# A helical minibinder against a bacterial sigma-70 factor

An arginine stands at one end of the binding site, placing a positive charge beside a patch of leucines. It belongs to the target, a bacterial DNA-directed RNA polymerase sigma-70 factor. All structures here were predicted, and every verdict on binding came from scoring their interfaces, not from measurement.

Target sequence: MTEQEQQHVFEKWLSQYKGLIFKIVRAYAVAAMDQDDLFQEIVIQVWRSIPRFREESAVITWLYRISLNTAIKWSTRERKRFYDEPIEKAEHVLLEGHPIDNRLTWLYEEIHKLDEIDRSLTLLLLDGFSYKEMAVILGITESNVGVKINRIKKQLISKSKTYSYDGV

Starting binder sequence: DQNLKPIRAALLIEVADASLQAGDFDQAEHYLNQFEEVFANAEANLDPDDPANAEAAELLRFLKTRGRRVRRELRAQ

Computed backbone of the complex, before any changes:
């Protein structure tokens, strides 16, 4: 594959799948600066992945695999960086990156409270992936997917029922 | 796998409702349309007389009411 062919595929994939990338970025990064950083990291890995794509899976499945694995690794580094930084910096970043008082922000806050794998499963579940597909994408067992889906049900759907009633 | 569709429907309606409350009506319509499709399929494939389905059937009844409310509110926009 030539670099010109790779550039063409890259532009096509970004044009068609930017919404997928933004959804992942929003689930993993809160502050606008962190969202820009994660987005750049994902697009770099997508670029690097193009020569390895074998068309044995749908493009959307491949992009989810690349983007979610990137976001998980980035989140692990960011958690470690946050632990090592002064509390002053951490508070400033959180306050700037978080719109308060709307339900969509509440939903992404609840998603962010999930561990990194459960966040990925939530996004895949919304897009209708099967247990088998989720297991392959995330590199975990189907049994493990089932356990984690039940946890996500309890954390997000049960809280959503309570929140909705309280907000009448 | 039989519980996956009700759980997906619950997440879809949550995102649709959240989008509506945030004023993102295009996103609300998008996820509500998906919710309505998934919900109809889940309801058609659920045997309500099977005791193994009791929890799923209760969830679907709750989602039906919520889905109608969100659709009504979106139409008022």
């Amino acid at each position: 594959m030539t670099e010109q062919e790779q550039q063409h595929v890259f532009e096509k994939w970004l044009s068609q799948y930017k919404g997928l990338i933004f959804k992942i970025v929003r689930a993993y990064a809160v502050a606008a600066m962190d969202q820009d950083d994660l987005f750049q990291e994902i697009v770099i890995q997508v670029w690097r992945s193009i020569p390895r794509f074998r068309e044995e899976s749908a493009v959307i499945t491949w992009l989810y695999r690349i983007s979610l694995n990137t976001a998980i690794k980035w989140s692990t580094r960011e958690r470690k960086r946050f632990y090592d930084e002064p509390i002053e910096k951490a508070e400033h970043v959180l306050l700037e990156g978080h719109p308060i008082d709307n339900r969509l922000t509440w939903l992404y806050e609840e998603i962010h409270k999930l561990d990194e794998i459960d966040r990925s499963l939530t996004l895949l579940l919304l897009d209708g992936f099967s247990y088998k597909e989720m297991a392959v994408i995330l590199g975990i067992t189907e049994s493990n997917v089932g356990v984690k889906i039940n946890r996500i049900k309890k954390q997000l759907i049960s809280k959503s029922k309570t929140y909705s009633y309280d907000g009448v | 796998d039989q519980n996956l569709k009700p759980i997906r429907a619950a997440l879809l309606i949550e995102v649709a409702d959240a989008s509506l409350q945030a004023g993102d009506f295009d996103q609300a319509e998008h996820y509500l349309n998906q919710f309505e499709e998934v919900f109809a399929n889940a309801e058609a494939n659920l045997d309500p007389d099977d005791p193994a389905n009791a929890e799923a059937a209760e969830l679907l009844r709750f989602l039906k009411t919520r889905g109608r409310r969100v659709r009504r509110e979106l139409r008022a926009q």

In the starting model, the binder's first helix ran from target Y131, across L125 and L126, to that arginine, R103. The binder's third helix met the target helix carrying K153, S160 and K161. Each mutant was made from the best design so far and compared with it. All mutations were in the binder.

## Helix 1 along the target's leucines

D17->K made no appreciable difference to the score, and the starting design was retained. The aspartate, on helix 1, had formed a salt bridge with target R103, whereas the lysine found no lasting partner. Since even a charge reversal was tolerated, that bridge probably contributed little.

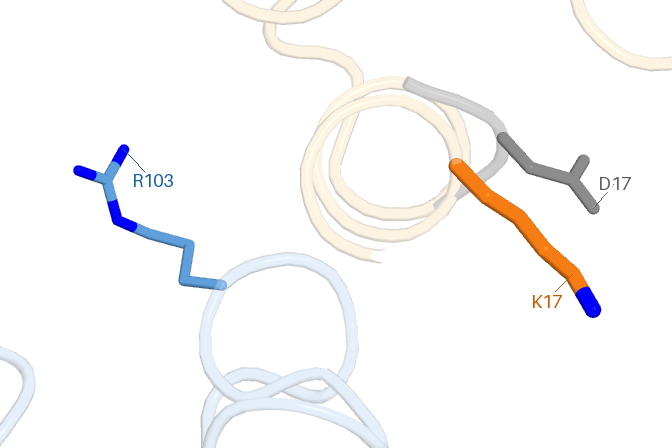
D17->K beside target R103, with the old side chain in gray, the new one in orange and the target in blue. Dashes in these pictures mark polar contacts in a single prediction; a bond that most other predictions lack is treated as absent in the text.

S19->Y outperformed the starting design in silico and was carried forward. The serine had only grazed target L104, but the tyrosine packed against it. An aromatic ring can cover much more of a leucine than serine can, which plausibly explains the gain. It came despite the loss of a hydrogen bond between binder E14 and target S160.

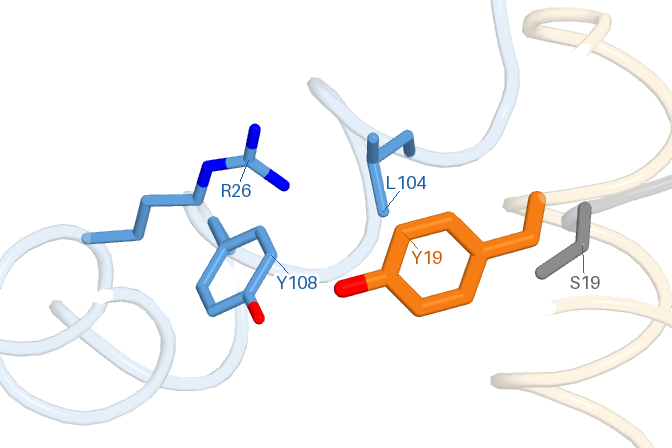
S19->Y with target R26, L104 and Y108.

For I7->A, the predicted effect was positive, and the alanine joined Y19 in the best design so far. Both the old and new side chains rested against target L125 and K153. Elsewhere, binder N3 gained hydrogen bonds to target N150 and K153, and binder E14 recovered its bond to target S160. The smaller residue may have let the start of helix 1 settle closer to the target.

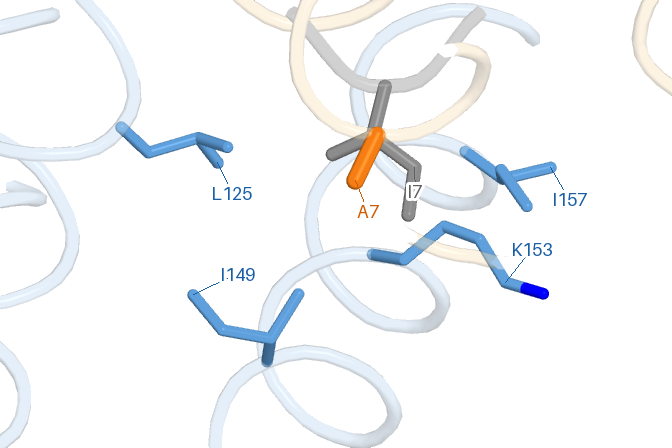
I7->A among target L125, I149, K153 and I157.

A22->I was far less likely to bind, by the model, and was dropped. The alanine, at the far end of helix 1, had sat against target L104. The mutant could not be placed reliably on the target, so there were no new contacts to interpret. A bulky, branched hydrophobic side chain may fit poorly at this end of the helix.

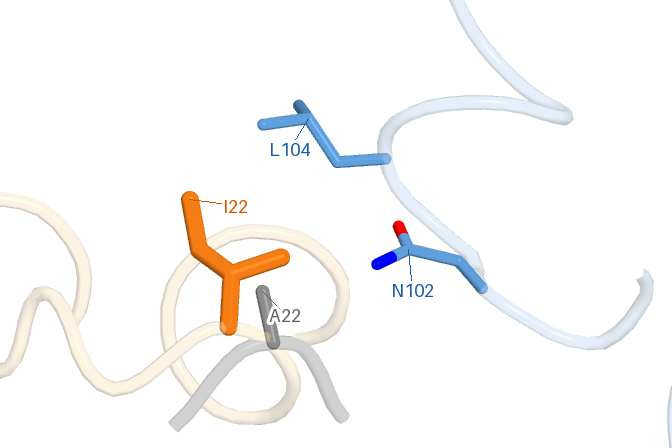
A22->I near target N102 and L104.

## The flanking helices

R69->Q, on helix 3, was inferior by the score and was not kept. The arginine had made only glancing contact with target S164 and V168, and the glutamine made none that persisted, while binder A22 picked up a contact with target D101. These small changes did not clearly explain the decline.

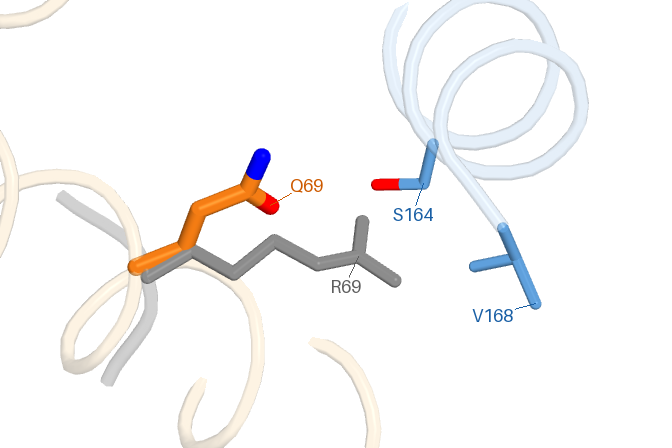
R69->Q with target S164 and V168.

Y31->A, on helix 2, underperformed by a wide margin in silico, so the tyrosine stayed. Its ring had lain against target L126, and the alanine had no stable contact with the target. Y31 probably helps helix 1 bury that leucine, though it may also support the binder's own fold.

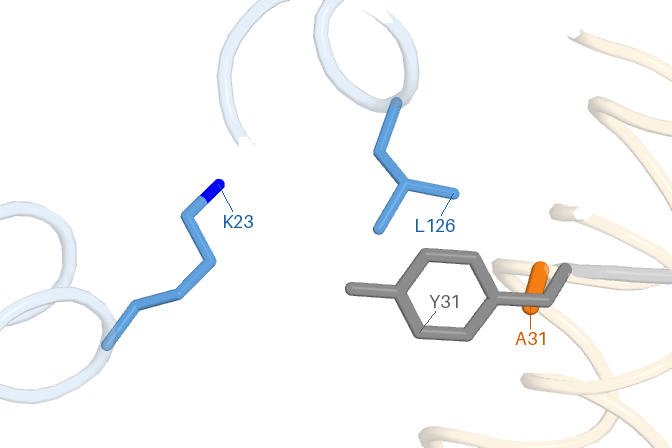
Y31->A with target K23 and L126.

## The edges of the interface

P6->Q + A22->D was more likely to bind, by the model, and both mutations were carried forward. Near the start of helix 1, the glutamine brushed target K153, where the proline had made no regular contact. At the other end, the alanine's packing against target L104 gave way to an aspartate that lay against N102 and R103 and hydrogen-bonded to the backbone of R103 and L104. Binder N3 also exchanged its hydrogen bond to target N150 for one to Y131.

Backbone NH groups at the start of a helix, where these target residues sit, are natural partners for a carboxylate. That could explain why aspartate suited a position where isoleucine did not. Removing a proline may also have steadied helix 1, however, and neither mutation was tested alone.

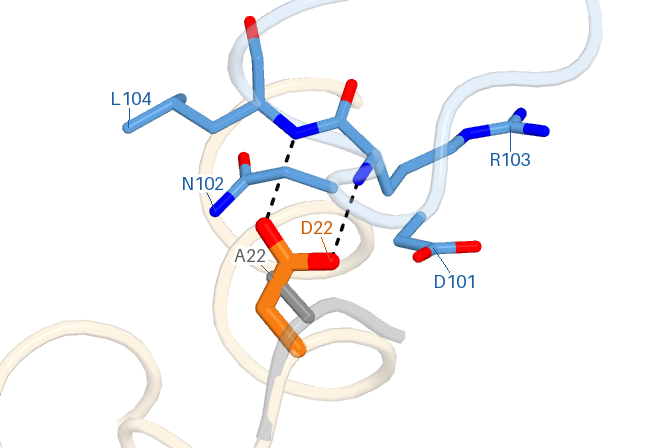
A22->D beside target D101, N102, R103 and L104.

N33->D + F62->E scored about level with the best design so far, and neither mutation was adopted. Position 33, on helix 2, did not engage the target in either form. On helix 3, the glutamate gave up the phenylalanine's packing against target S160 and K161, and binder D22 also stopped packing against target R103. These contacts appeared dispensable, unless the two mutations offset each other.

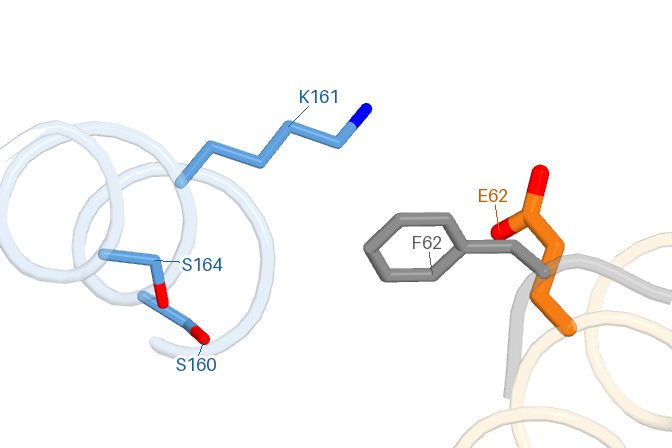
F62->E with target S160, K161 and S164.

## The early turns of helix 1

The predicted effect of N3->W was strongly negative, and the mutant was set aside. The asparagine had hydrogen-bonded to target Y131 and K153 while resting against N150. Tryptophan kept only the N150 contact. Binder L4 gained packing against target L125, and binder D22 lost its packing against target R103. This spot seems to call for a small polar group, whose hydrogen bonds a large ring could not replace.

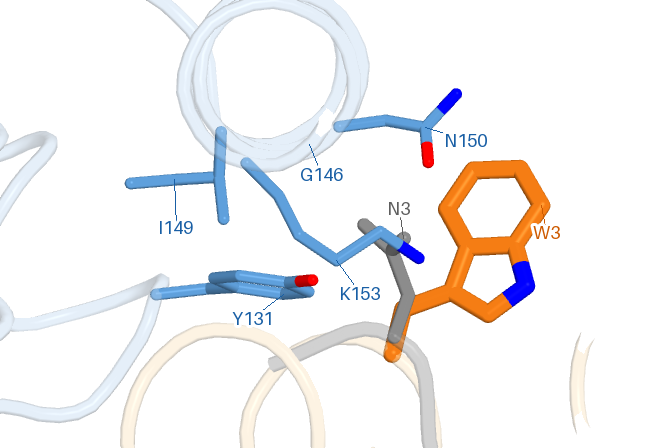
N3->W among target Y131, G146, I149, N150 and K153.

R8->V proved far inferior by the score and was discarded. The arginine had lain along target L125 and G128 and hydrogen-bonded to the backbone of L125 and L126. Valine only skimmed L125. Binder Y31 also lost contact with target L126, although binder Q6 gained a hydrogen bond to target K153. Carbonyls left exposed at the end of a target helix suit arginine's long reach and hydrogen-bond donors, and valine's lack of both probably caused the drop.

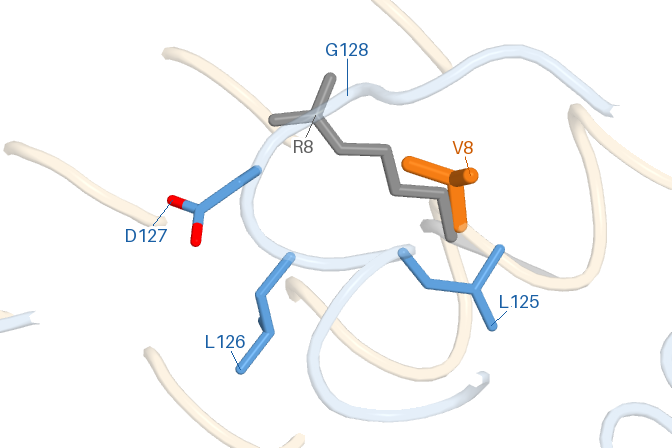
R8->V facing target L125, L126, D127 and G128.

With L4->I, the predicted effect was neutral, and the leucine was retained. The isoleucine preserved the contact with target Y131 and added one with S130. Either hydrophobic shape apparently served here, and the extra contact brought no evident benefit.

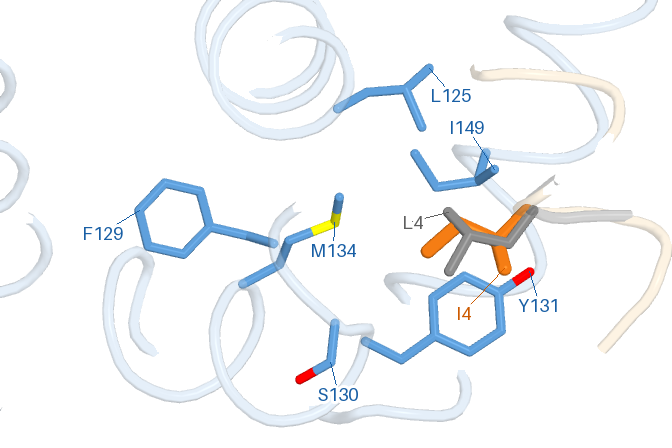
L4->I with target L125, S130, Y131 and nearby residues.

A10->K heavily underperformed in silico and was not kept. The alanine had packed against target I157. The lysine touched both L156 and I157 and hydrogen-bonded to the L156 backbone. Binder Q6 gained a bond to target K153, while binder F62 lost its packing against target S160 and K161. The added contacts did not account for the result, but fitting a long, charged side chain against hydrophobic residues may have cost more than they returned.

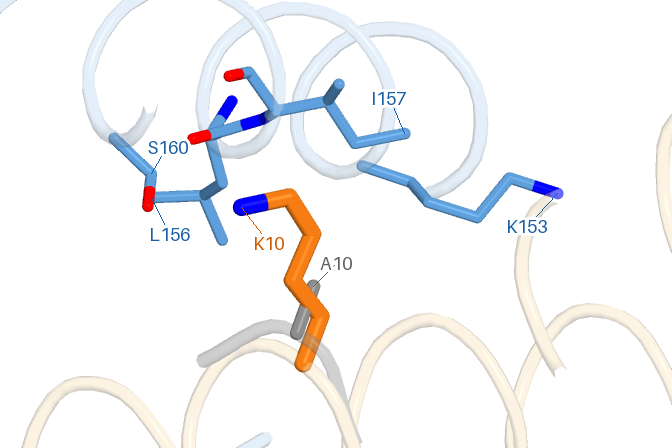
A10->K against target K153, L156, I157 and S160.

By the model, R8->L was much less likely to bind, and it was rejected. No trustworthy arrangement of the complex emerged. Leucine favors helices and reaches farther than valine, but its side chain likewise cannot reproduce the arginine's hydrogen bonds to target L125 and L126. Hydrophobic bulk alone appeared insufficient.

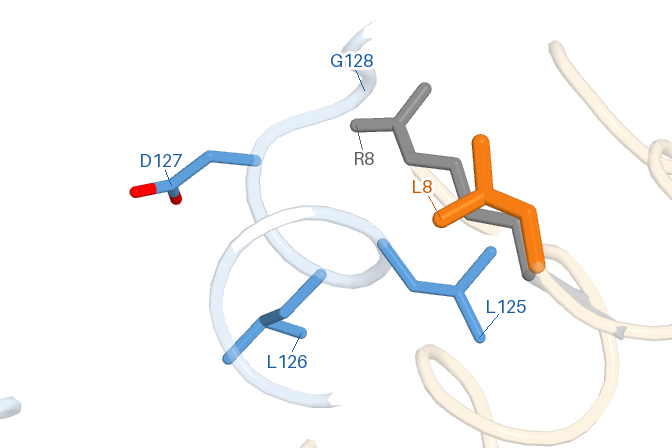
R8->L laid onto the earlier design's pose, with target L125, L126, D127 and G128.

R8->N had a large negative predicted effect, so the arginine remained. The binder shifted on the target, leaving the asparagine in faint contact with target L104 instead of bonded to the backbone of L125 and L126. Binder L59 also lost its packing against target K153. Asparagine can donate hydrogen bonds, so the result suggested that arginine's length or charge mattered as well.

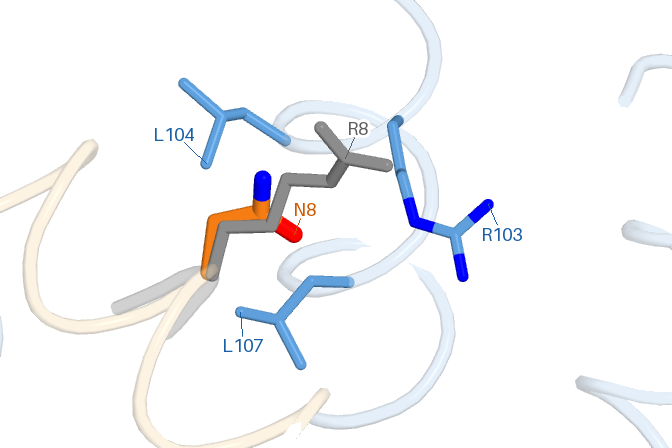
R8->N with the old binder laid onto the new pose, near target R103, L104 and L107.

## Across helices 1 and 3

R8->I + R69->S was greatly inferior by the score and was dropped. Beforehand, binder R8 had bonded to the backbone of target L125 and L126, and binder R69 had by now formed a hydrogen bond to target S164. The mutant had no dependable placement. The other substitutions at position 8 suggested that losing R8 could have been enough, but R69->Q had also scored lower, and the two effects could not be separated.

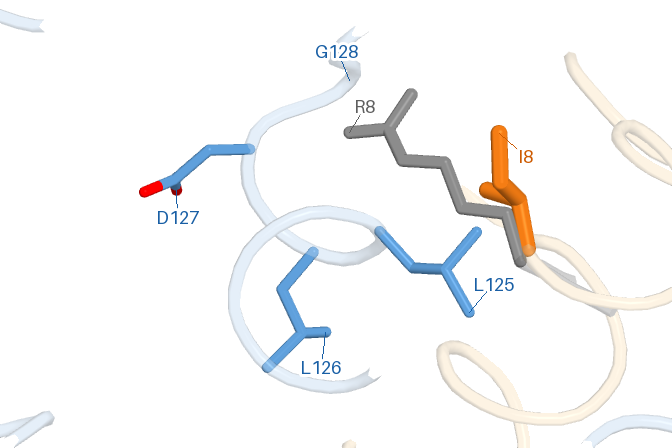
R8->I with target L125, L126, D127 and G128.

R66->K, on helix 3, left the design about as likely to bind, by the model, and was not adopted. The lysine maintained the arginine's hydrogen bond to target S160, although its positive charge lay close to that of target R103. Any repulsion was apparently too small to matter in this conservative exchange.

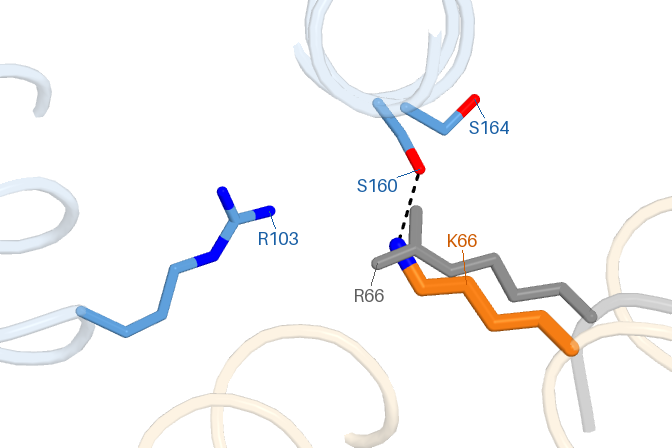
R66->K near target R103, S160 and S164.

In silico, N3->D + R8->I underperformed severely, and neither mutation was kept. The model could not settle on a position for the binder. Isoleucine removed the group that had bonded to the backbone of target L125 and L126, and aspartate put a charge in place of the amide that had bonded to target Y131 and K153. The outcome matched every other loss of R8, so it revealed little about D3 itself.

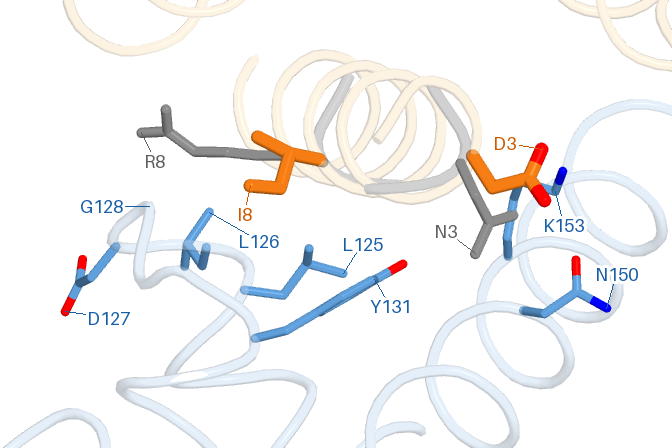
N3->D + R8->I laid onto the earlier design's pose, with target residues including L125, L126, Y131, N150 and K153.

A7->P had a sharply negative predicted effect, and the alanine stayed. Proline kept the contact with target K153 but lost the one with L125. Binder N3 lost its hydrogen bonds to target Y131 and K153 and its packing against N150, while binder F62 gained a contact with target Y165. Proline lacks a backbone NH and probably distorted the turn that positions N3. With the earlier isoleucine comparison, this pointed to a preference for a small, helix-forming residue.

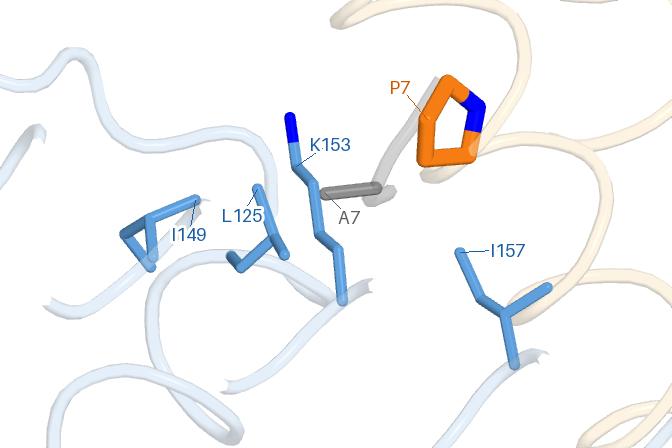
A7->P among target L125, I149, K153 and I157.

## The whole interface

The best design overall carried P6->Q + I7->A + S19->Y + A22->D. It was far superior to the starting design by the score, and its interface was predicted with confidence.

Final binder sequence: DQNLKQARAALLIEVADAYLQDGDFDQAEHYLNQFEEVFANAEANLDPDDPANAEAAELLRFLKTRGRRVRRELRAQ

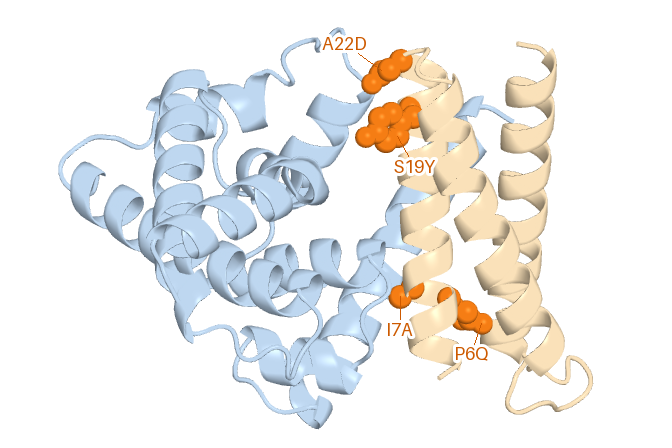
The final complex, with the target in pale blue, the binder in pale orange and side chains that differ from the start as orange spheres.

The predictions favor a helix that covers the target's hydrophobic patch and makes hydrogen bonds at both ends. The clearest requirement is arginine at binder position 8, reaching the backbone of target L125 and L126. Nearby, they favor a small polar residue such as asparagine at position 3 and alanines at 7 and 10. Tyrosines at binder positions 19 and 31 suit target L104 and L126, respectively. Aspartate at 22, facing the backbone of target R103 and L104, is favored in combination with glutamine at 6. Binder L11, L12 and V15 form the hydrophobic center of the modelled interface, though they were never varied.

Binder positions 4, 17 and 66 tolerated the substitutions tried, as did 33 and 62 together. The predictions argue against replacing R8, trimming Y31 to alanine or exchanging R69 for glutamine. They also disfavor a large ring at position 3, isoleucine or proline at 7, a long charged side chain at 10 and a branched hydrophobic one at 22.